Mutating a minibinder against TodR

A lone tyrosine stands among the many leucines of the binding site on TodR, a protein from the Pseudomonas putida group. The site is mostly helical, and the binder is a 68-residue miniprotein.

Target sequence: MSMKTSDLNMLVALNALIEERSVTGATRRLHLSSPVMSRPLARLRETLDDPILVRAYRSMVPTPKALQMQEQVRGIVELAEGYFAQRQGFDLDRLSRTFK

Starting binder: SEERIERILRRFVRLFFEAQRKGGLRGFAEENGIPYDPDDPDEVQTVNQRMNQSLKETARRLVEAEEQ

Co-folded model of the target and the binder:
């Protein structure tokens, strides 16, 4: 498994999906289009072998695996944001461009 | 340096995804002999914290090895 910038971007997307409980909400939070988000979600589902979000009546809910990961994912993202927010030029939009 | 910190973060993220493929919190707890009941929030939090620390330490060591 190679070390690529896309792994961090996939984690940021994963965090947004779990917290927003919505593909549309995560897409808006990351300033992406809906077609752009479907690729990272498909890759996440394949990589984690888990649906992450599933339909429940009128809404989406995180899977048990997604809920168990939530604290870890949030912690890693907050650490990354903390490091990069201290520096000029940190730009989540640059990270999200690898989702094309 | 900034580049070193970024490499550690990238390693941490990669190790996180690998750990999820190896059974996540349950797999980590089993490998390390830690009590884990997914319905016990204190045990879940403990395993989460231990796993995060372990992955960060491993990421740091991997970056150090690459610099040799």

All structures and binding effects here come from computation, not experiment. Each trial mutates the parent sequence, the best binder so far, and is judged against it. Mutations carry forward only when the variant becomes the new parent.

1. Binder N52, in helix 3, hydrogen-bonds to and lies against target Q72. Would N52->M tighten or loosen the grip on the target? Prediction: tighten it greatly. Methionine gives up the hydrogen bond but touches both Q72 and target I76, probably burying more nonpolar surface. Binder N48 now hydrogen-bonds to Q72, and binder R21 to the backbone of target E46. This variant becomes the parent sequence.

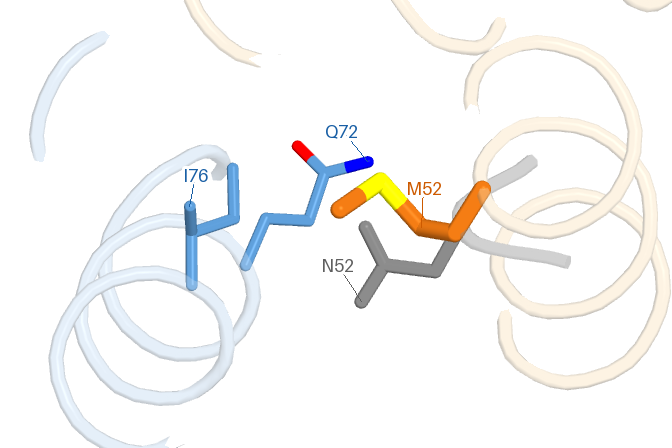
N52->M beside target Q72 and I76, with the old side chain gray, the new one orange and target residues blue. Dashes in these pictures mark polar contacts in a single prediction; the text goes by what most predictions agree on, which may be fewer bonds.

2. Binder Q20, in helix 1, touches target L48 and M69, hydrogen-bonds to Q72 and makes a backbone hydrogen bond with K65. Does the Q20->M variant bind less well than the parent sequence? Prediction: yes, less well. Methionine keeps the backbone bond and meets target Q68 and M69, but loses L48 and Q72. The polar amide seems to matter here.

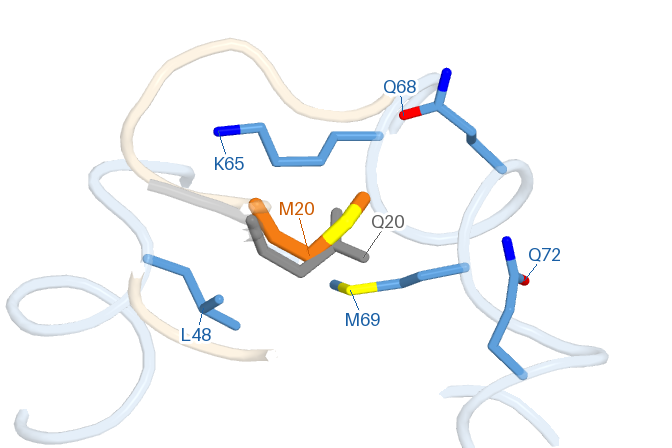
Q20->M with target L48, K65, Q68, M69 and Q72.

3. Binder F16, in helix 1, nestles among target L11, Q72, V73 and I76. Does F16->Q strengthen binding? Prediction: no, binding gets much weaker. The variant has no reliable modelled placement, so its contacts are unknown. A smaller, polar side chain is probably a poor substitute for a ring in this largely nonpolar hollow.

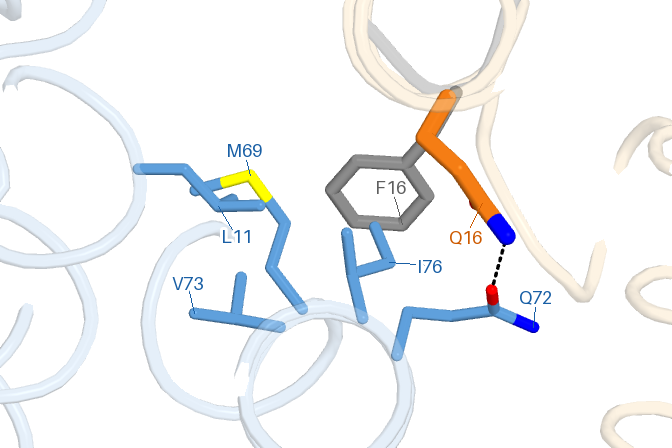
F16->Q with target L11, M69, Q72, V73 and I76.

4. Would F16->M, replacing the same ring between target L11, Q72, V73 and I76, tighten or loosen the grip? Prediction: loosen it. Methionine reaches only I76, and binder Q20 loses target L48. Nonpolar character alone appears insufficient without the breadth of a ring.

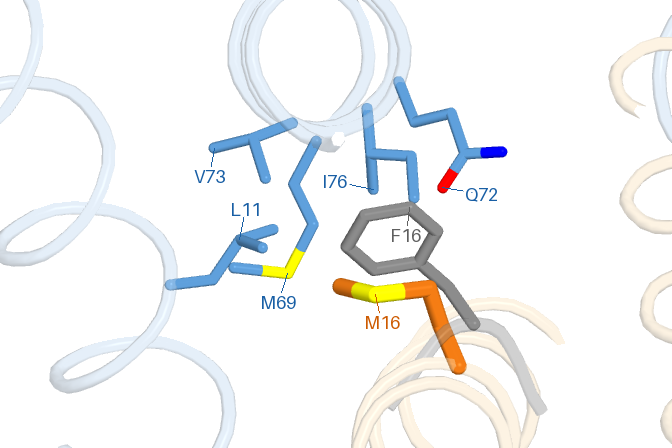
F16->M with target L11, M69, Q72, V73 and I76.

5. In helix 1, binder I5 rests on target Y83, and binder F17 sits among target D7, M10, L11, L44, T47 and L48. Does the variant with I5->L and F17->L bind less well than the parent sequence? Prediction: yes, less well. Binder L5 still meets Y83, but L17 only grazes target D7, L11, L14, T47 and L48. An underfilled pocket is the likely cause, though this trial cannot separate the mutations.

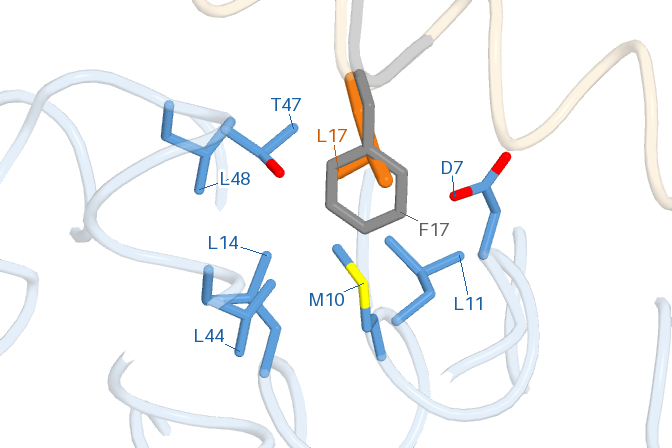
F17->L with target D7, M10, L11, L14, L44, T47 and L48.

6. Does F17->H, in the same pocket lined by target M10, L11, L44 and L48, strengthen binding? Prediction: no, binding weakens sharply. No trustworthy bound arrangement emerges. Histidine is aromatic, but its smaller, polar ring probably suits these greasy walls badly.

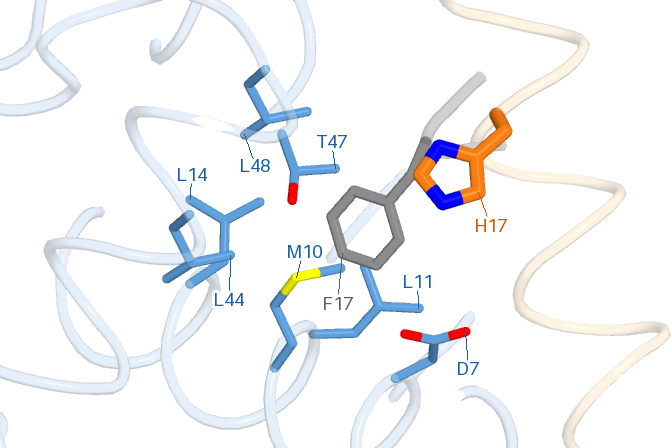
F17->H with target M10, L11, L44, L48 and their neighbours.

7. Binder F12, in helix 1, leans on target I76. Would F12->I tighten or loosen the grip? Prediction: neither, likely. Isoleucine still meets I76, suggesting that this contact needs no ring. Elsewhere gains and losses are mixed: binder L9, for example, trades target F84 for L79. The parent keeps F12.

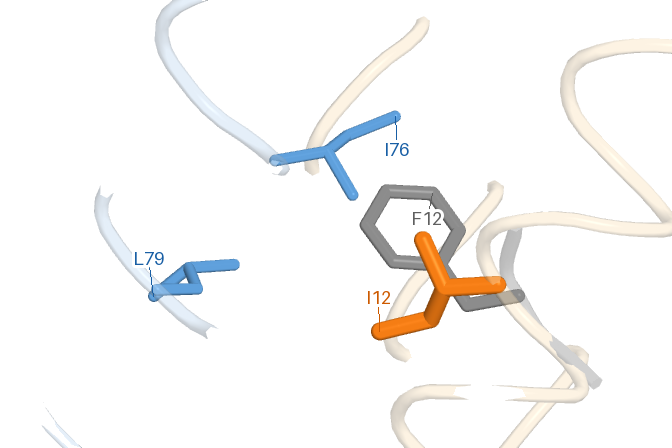
F12->I with target I76 and L79.

8. Binder M52 covers target Q72 and I76. Does the M52->S variant bind less well than the parent sequence? Prediction: yes, less well. Serine hydrogen-bonds to Q72 but falls short of I76, as the original asparagine did. Nonpolar reach seems worth more here than a hydrogen bond.

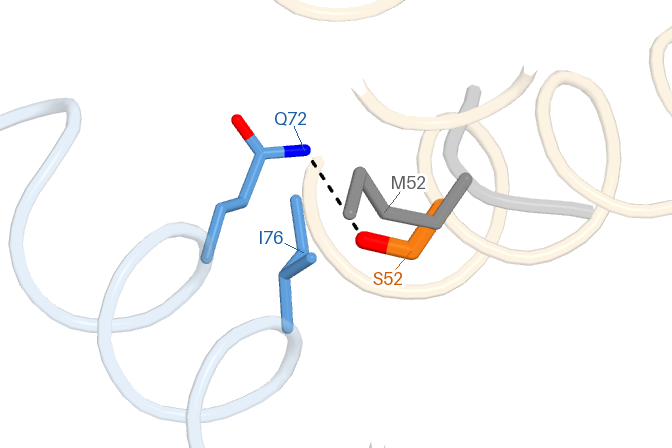
M52->S with target Q72 and I76.

9. Binder I5 lies against target Y83. Does I5->L alone strengthen binding? Prediction: no, binding stays about the same. Leucine, equal in size, keeps the Y83 contact. This points to F17->L as the costly mutation in trial 5. The parent keeps I5.

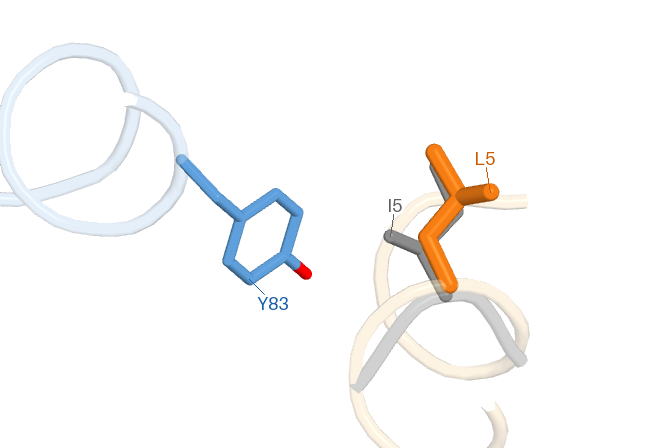
I5->L beside target Y83.

10. Binder E2, early in helix 1, forms a salt bridge with target R87 and a backbone hydrogen bond with Y83, while binder F16 touches target L11, Q72, V73 and I76. Would E2->D with F16->Y tighten or loosen the grip? Prediction: neither, likely. Aspartate keeps both bonds. Tyrosine trades L11 for target M69 and hydrogen-bonds to Q72. Preserving the charge and the ring may explain the tolerance, although opposing effects could cancel. Neither mutation is kept.

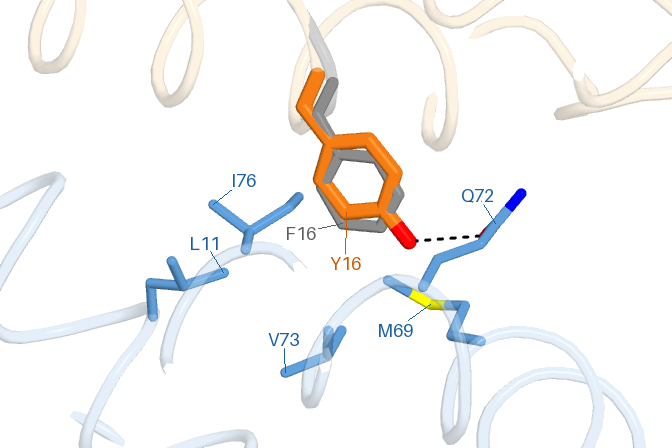
F16->Y with target L11, M69, Q72, V73 and I76.

11. Binder R14, in helix 1, forms a salt bridge with target D7. Does the R14->W variant bind less well than the parent sequence? Prediction: yes, less well. Tryptophan settles against target M3, which apparently does not repay the lost charge pair. Binder F17 also loses D7, and binder R21 its bond to target E46.

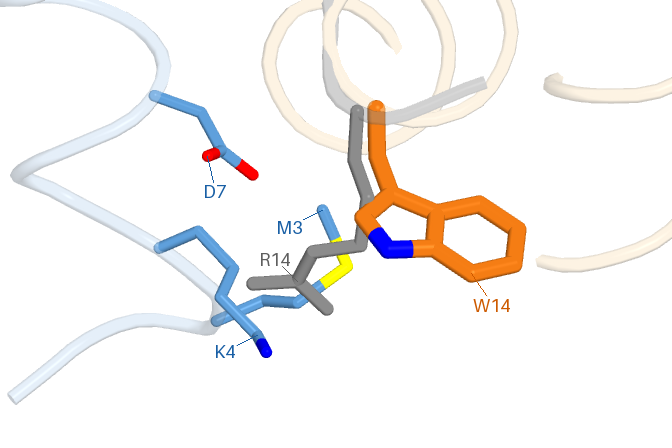
R14->W with target M3, K4 and D7.

12. Binder F17 fills its leucine-rich pocket, and binder R21, one helical turn along, hydrogen-bonds to the backbone of target E46 and T47. Does F17->A with R21->K strengthen binding? Prediction: no, binding gets far weaker. The complex cannot be modelled with confidence. Alanine would leave the pocket nearly empty, and lysine may not reproduce arginine's bonds, but their shares are unknown.

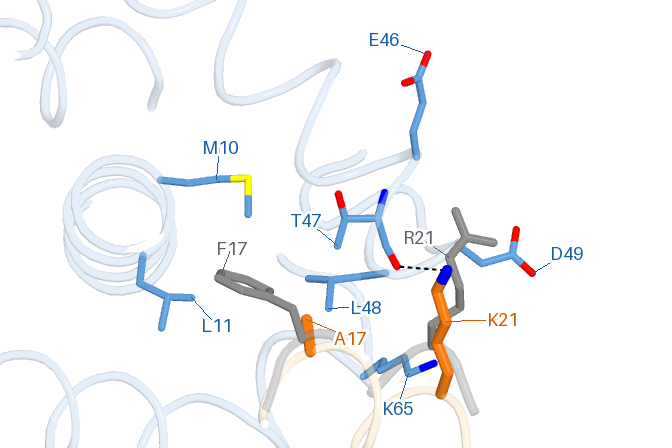
F17->A and R21->K with target M10, L11, E46, T47 and L48.

13. Binder E30, in helix 2, has no lasting contact with the target. Would E30->R tighten or loosen the grip? Prediction: neither, likely. Arginine finds no steady partner either, so the charge reversal is probably too remote to matter. The parent keeps E30.

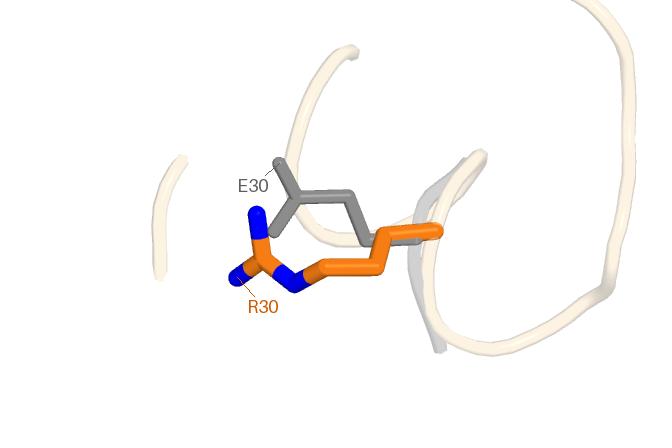
E30->R, with no target residue near enough to draw.

14. Binder V13, in helix 1, fits against target D7, L8 and L11. Does the V13->F variant bind less well than the parent sequence? Prediction: yes, far less well. Phenylalanine keeps those partners and adds target I76, but binder L9 loses target A80 and binder F17 loses D7. The ring may be too bulky, wedging the helix away.

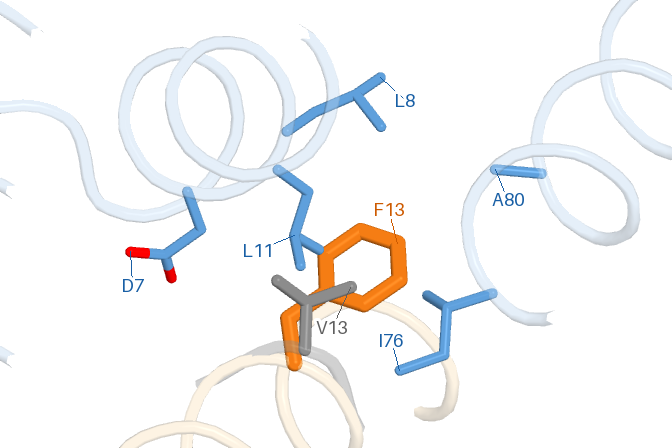
V13->F with target D7, L8, L11, I76 and A80.

15. In helix 1, binder E6 touches target Y83 and F84, and binder F17 occupies the pocket around target L11 and L44. Does E6->D with F17->R strengthen binding? Prediction: no, it becomes much weaker. The binder's position is too uncertain to assign contacts. Burying a charge at position 17 is the likelier problem, given the other substitutions there, but E6->D is not tested alone.

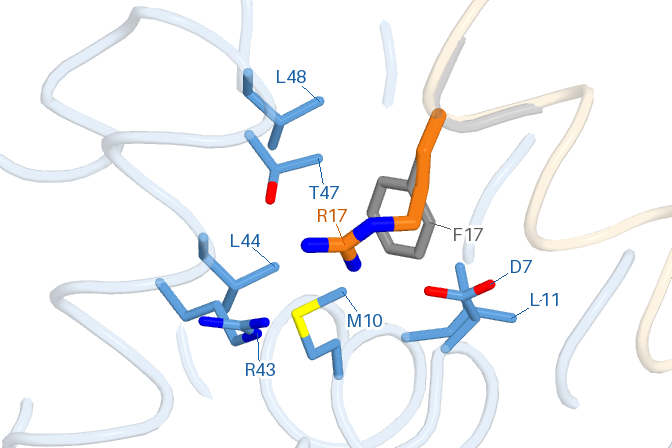
F17->R laid onto the parent's pose, with target D7, M10, L11, L44 and L48.

16. Binder N48, in helix 3, touches and hydrogen-bonds to target Q72. Would N48->K tighten or loosen the grip? Prediction: tighten it. Lysine stays against Q72 and forms a salt bridge with target E71, while binder L25 and Y36 gain contact with target Q68. A long, positive side chain plausibly suits this polar patch. This variant becomes the parent sequence.

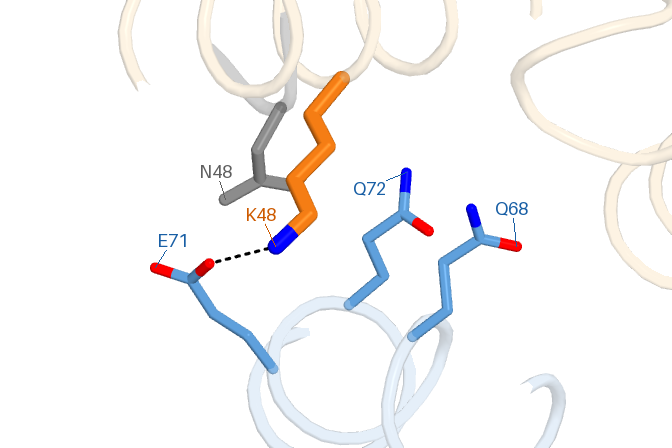
N48->K with target Q68, E71 and Q72.

17. Binder L25, in helix 2, rests on target Q68, and binder R60, in helix 3, touches target F99 and hydrogen-bonds to its backbone. Does the variant with L25->H and R60->W bind less well than the parent sequence? Prediction: no, it binds better. Histidine only brushes Q68, while tryptophan lies against target F99 and K100. That broad ring may explain the gain, but neither mutation is isolated, and binder K48 loses its salt bridge to target E71. Both mutations enter the parent sequence.

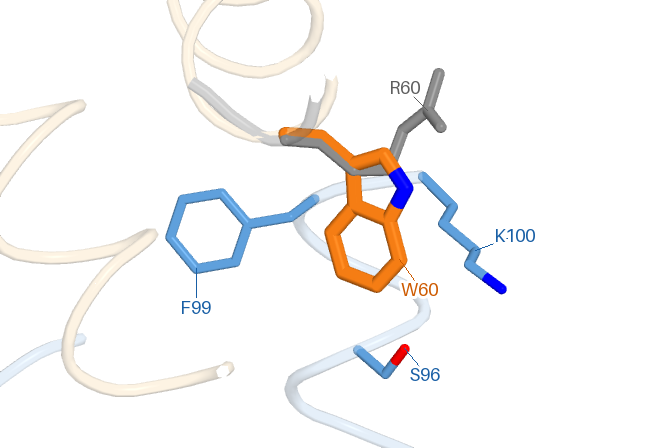
R60->W with target S96, F99 and K100.

18. Binder I5 now touches target Y83, L95 and S96. Does I5->V strengthen binding? Prediction: no, binding gets weaker. Valine keeps Y83 and L95 but loses S96, and a new hydrogen bond from binder H25 to target Q72 does not compensate. Since leucine is tolerated in trial 9, valine is probably just too short.

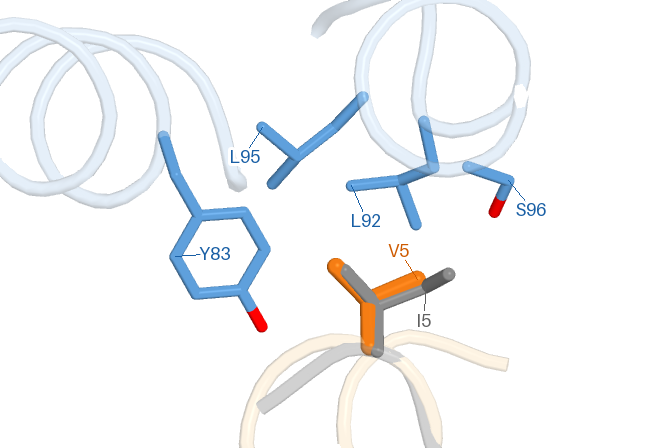
I5->V with target Y83, L92, L95 and S96.

The best design comes from trial 17 and carries L25->H, N48->K, N52->M and R60->W. Its interface is modelled with confidence, and it is predicted to bind far better than the starting binder.

Final binder: SEERIERILRRFVRLFFEAQRKGGHRGFAEENGIPYDPDDPDEVQTVKQRMMQSLKETAWRLVEAEEQ

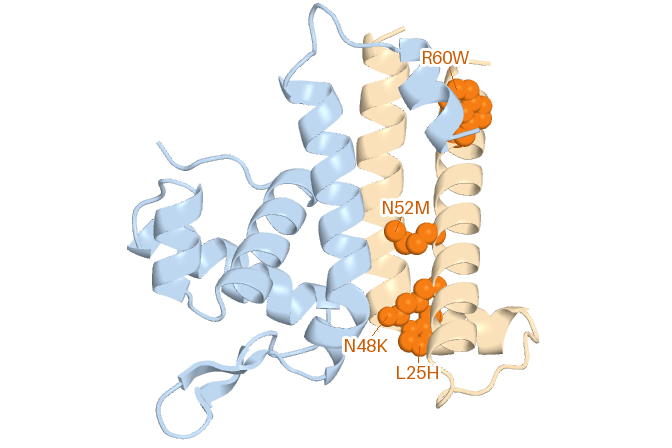
The final complex, target pale blue and binder pale orange, with side chains that differ from the start as orange spheres.

What does TodR want from a binder? The predictions favor a closely fitted nonpolar face on helix 1: phenylalanine at binder position 17 for the pocket of target M10, L11, L44 and L48, an aromatic ring at 16 against target V73 and I76, and a compact valine at 13. Isoleucine or leucine suits position 5, beside target Y83, and position 12 accepts phenylalanine or isoleucine. At the polar edges, they favor keeping binder R14 for target D7 and binder Q20 for target Q72.

On helix 3, they favor methionine at 52 to reach target I76, lysine at 48 near target Q68, E71 and Q72, and, less certainly, tryptophan at 60 against target F99. They argue against losing the ring at 16, smaller, polar or charged side chains at 17, bulk at 13, and shorter side chains at 5 or 52.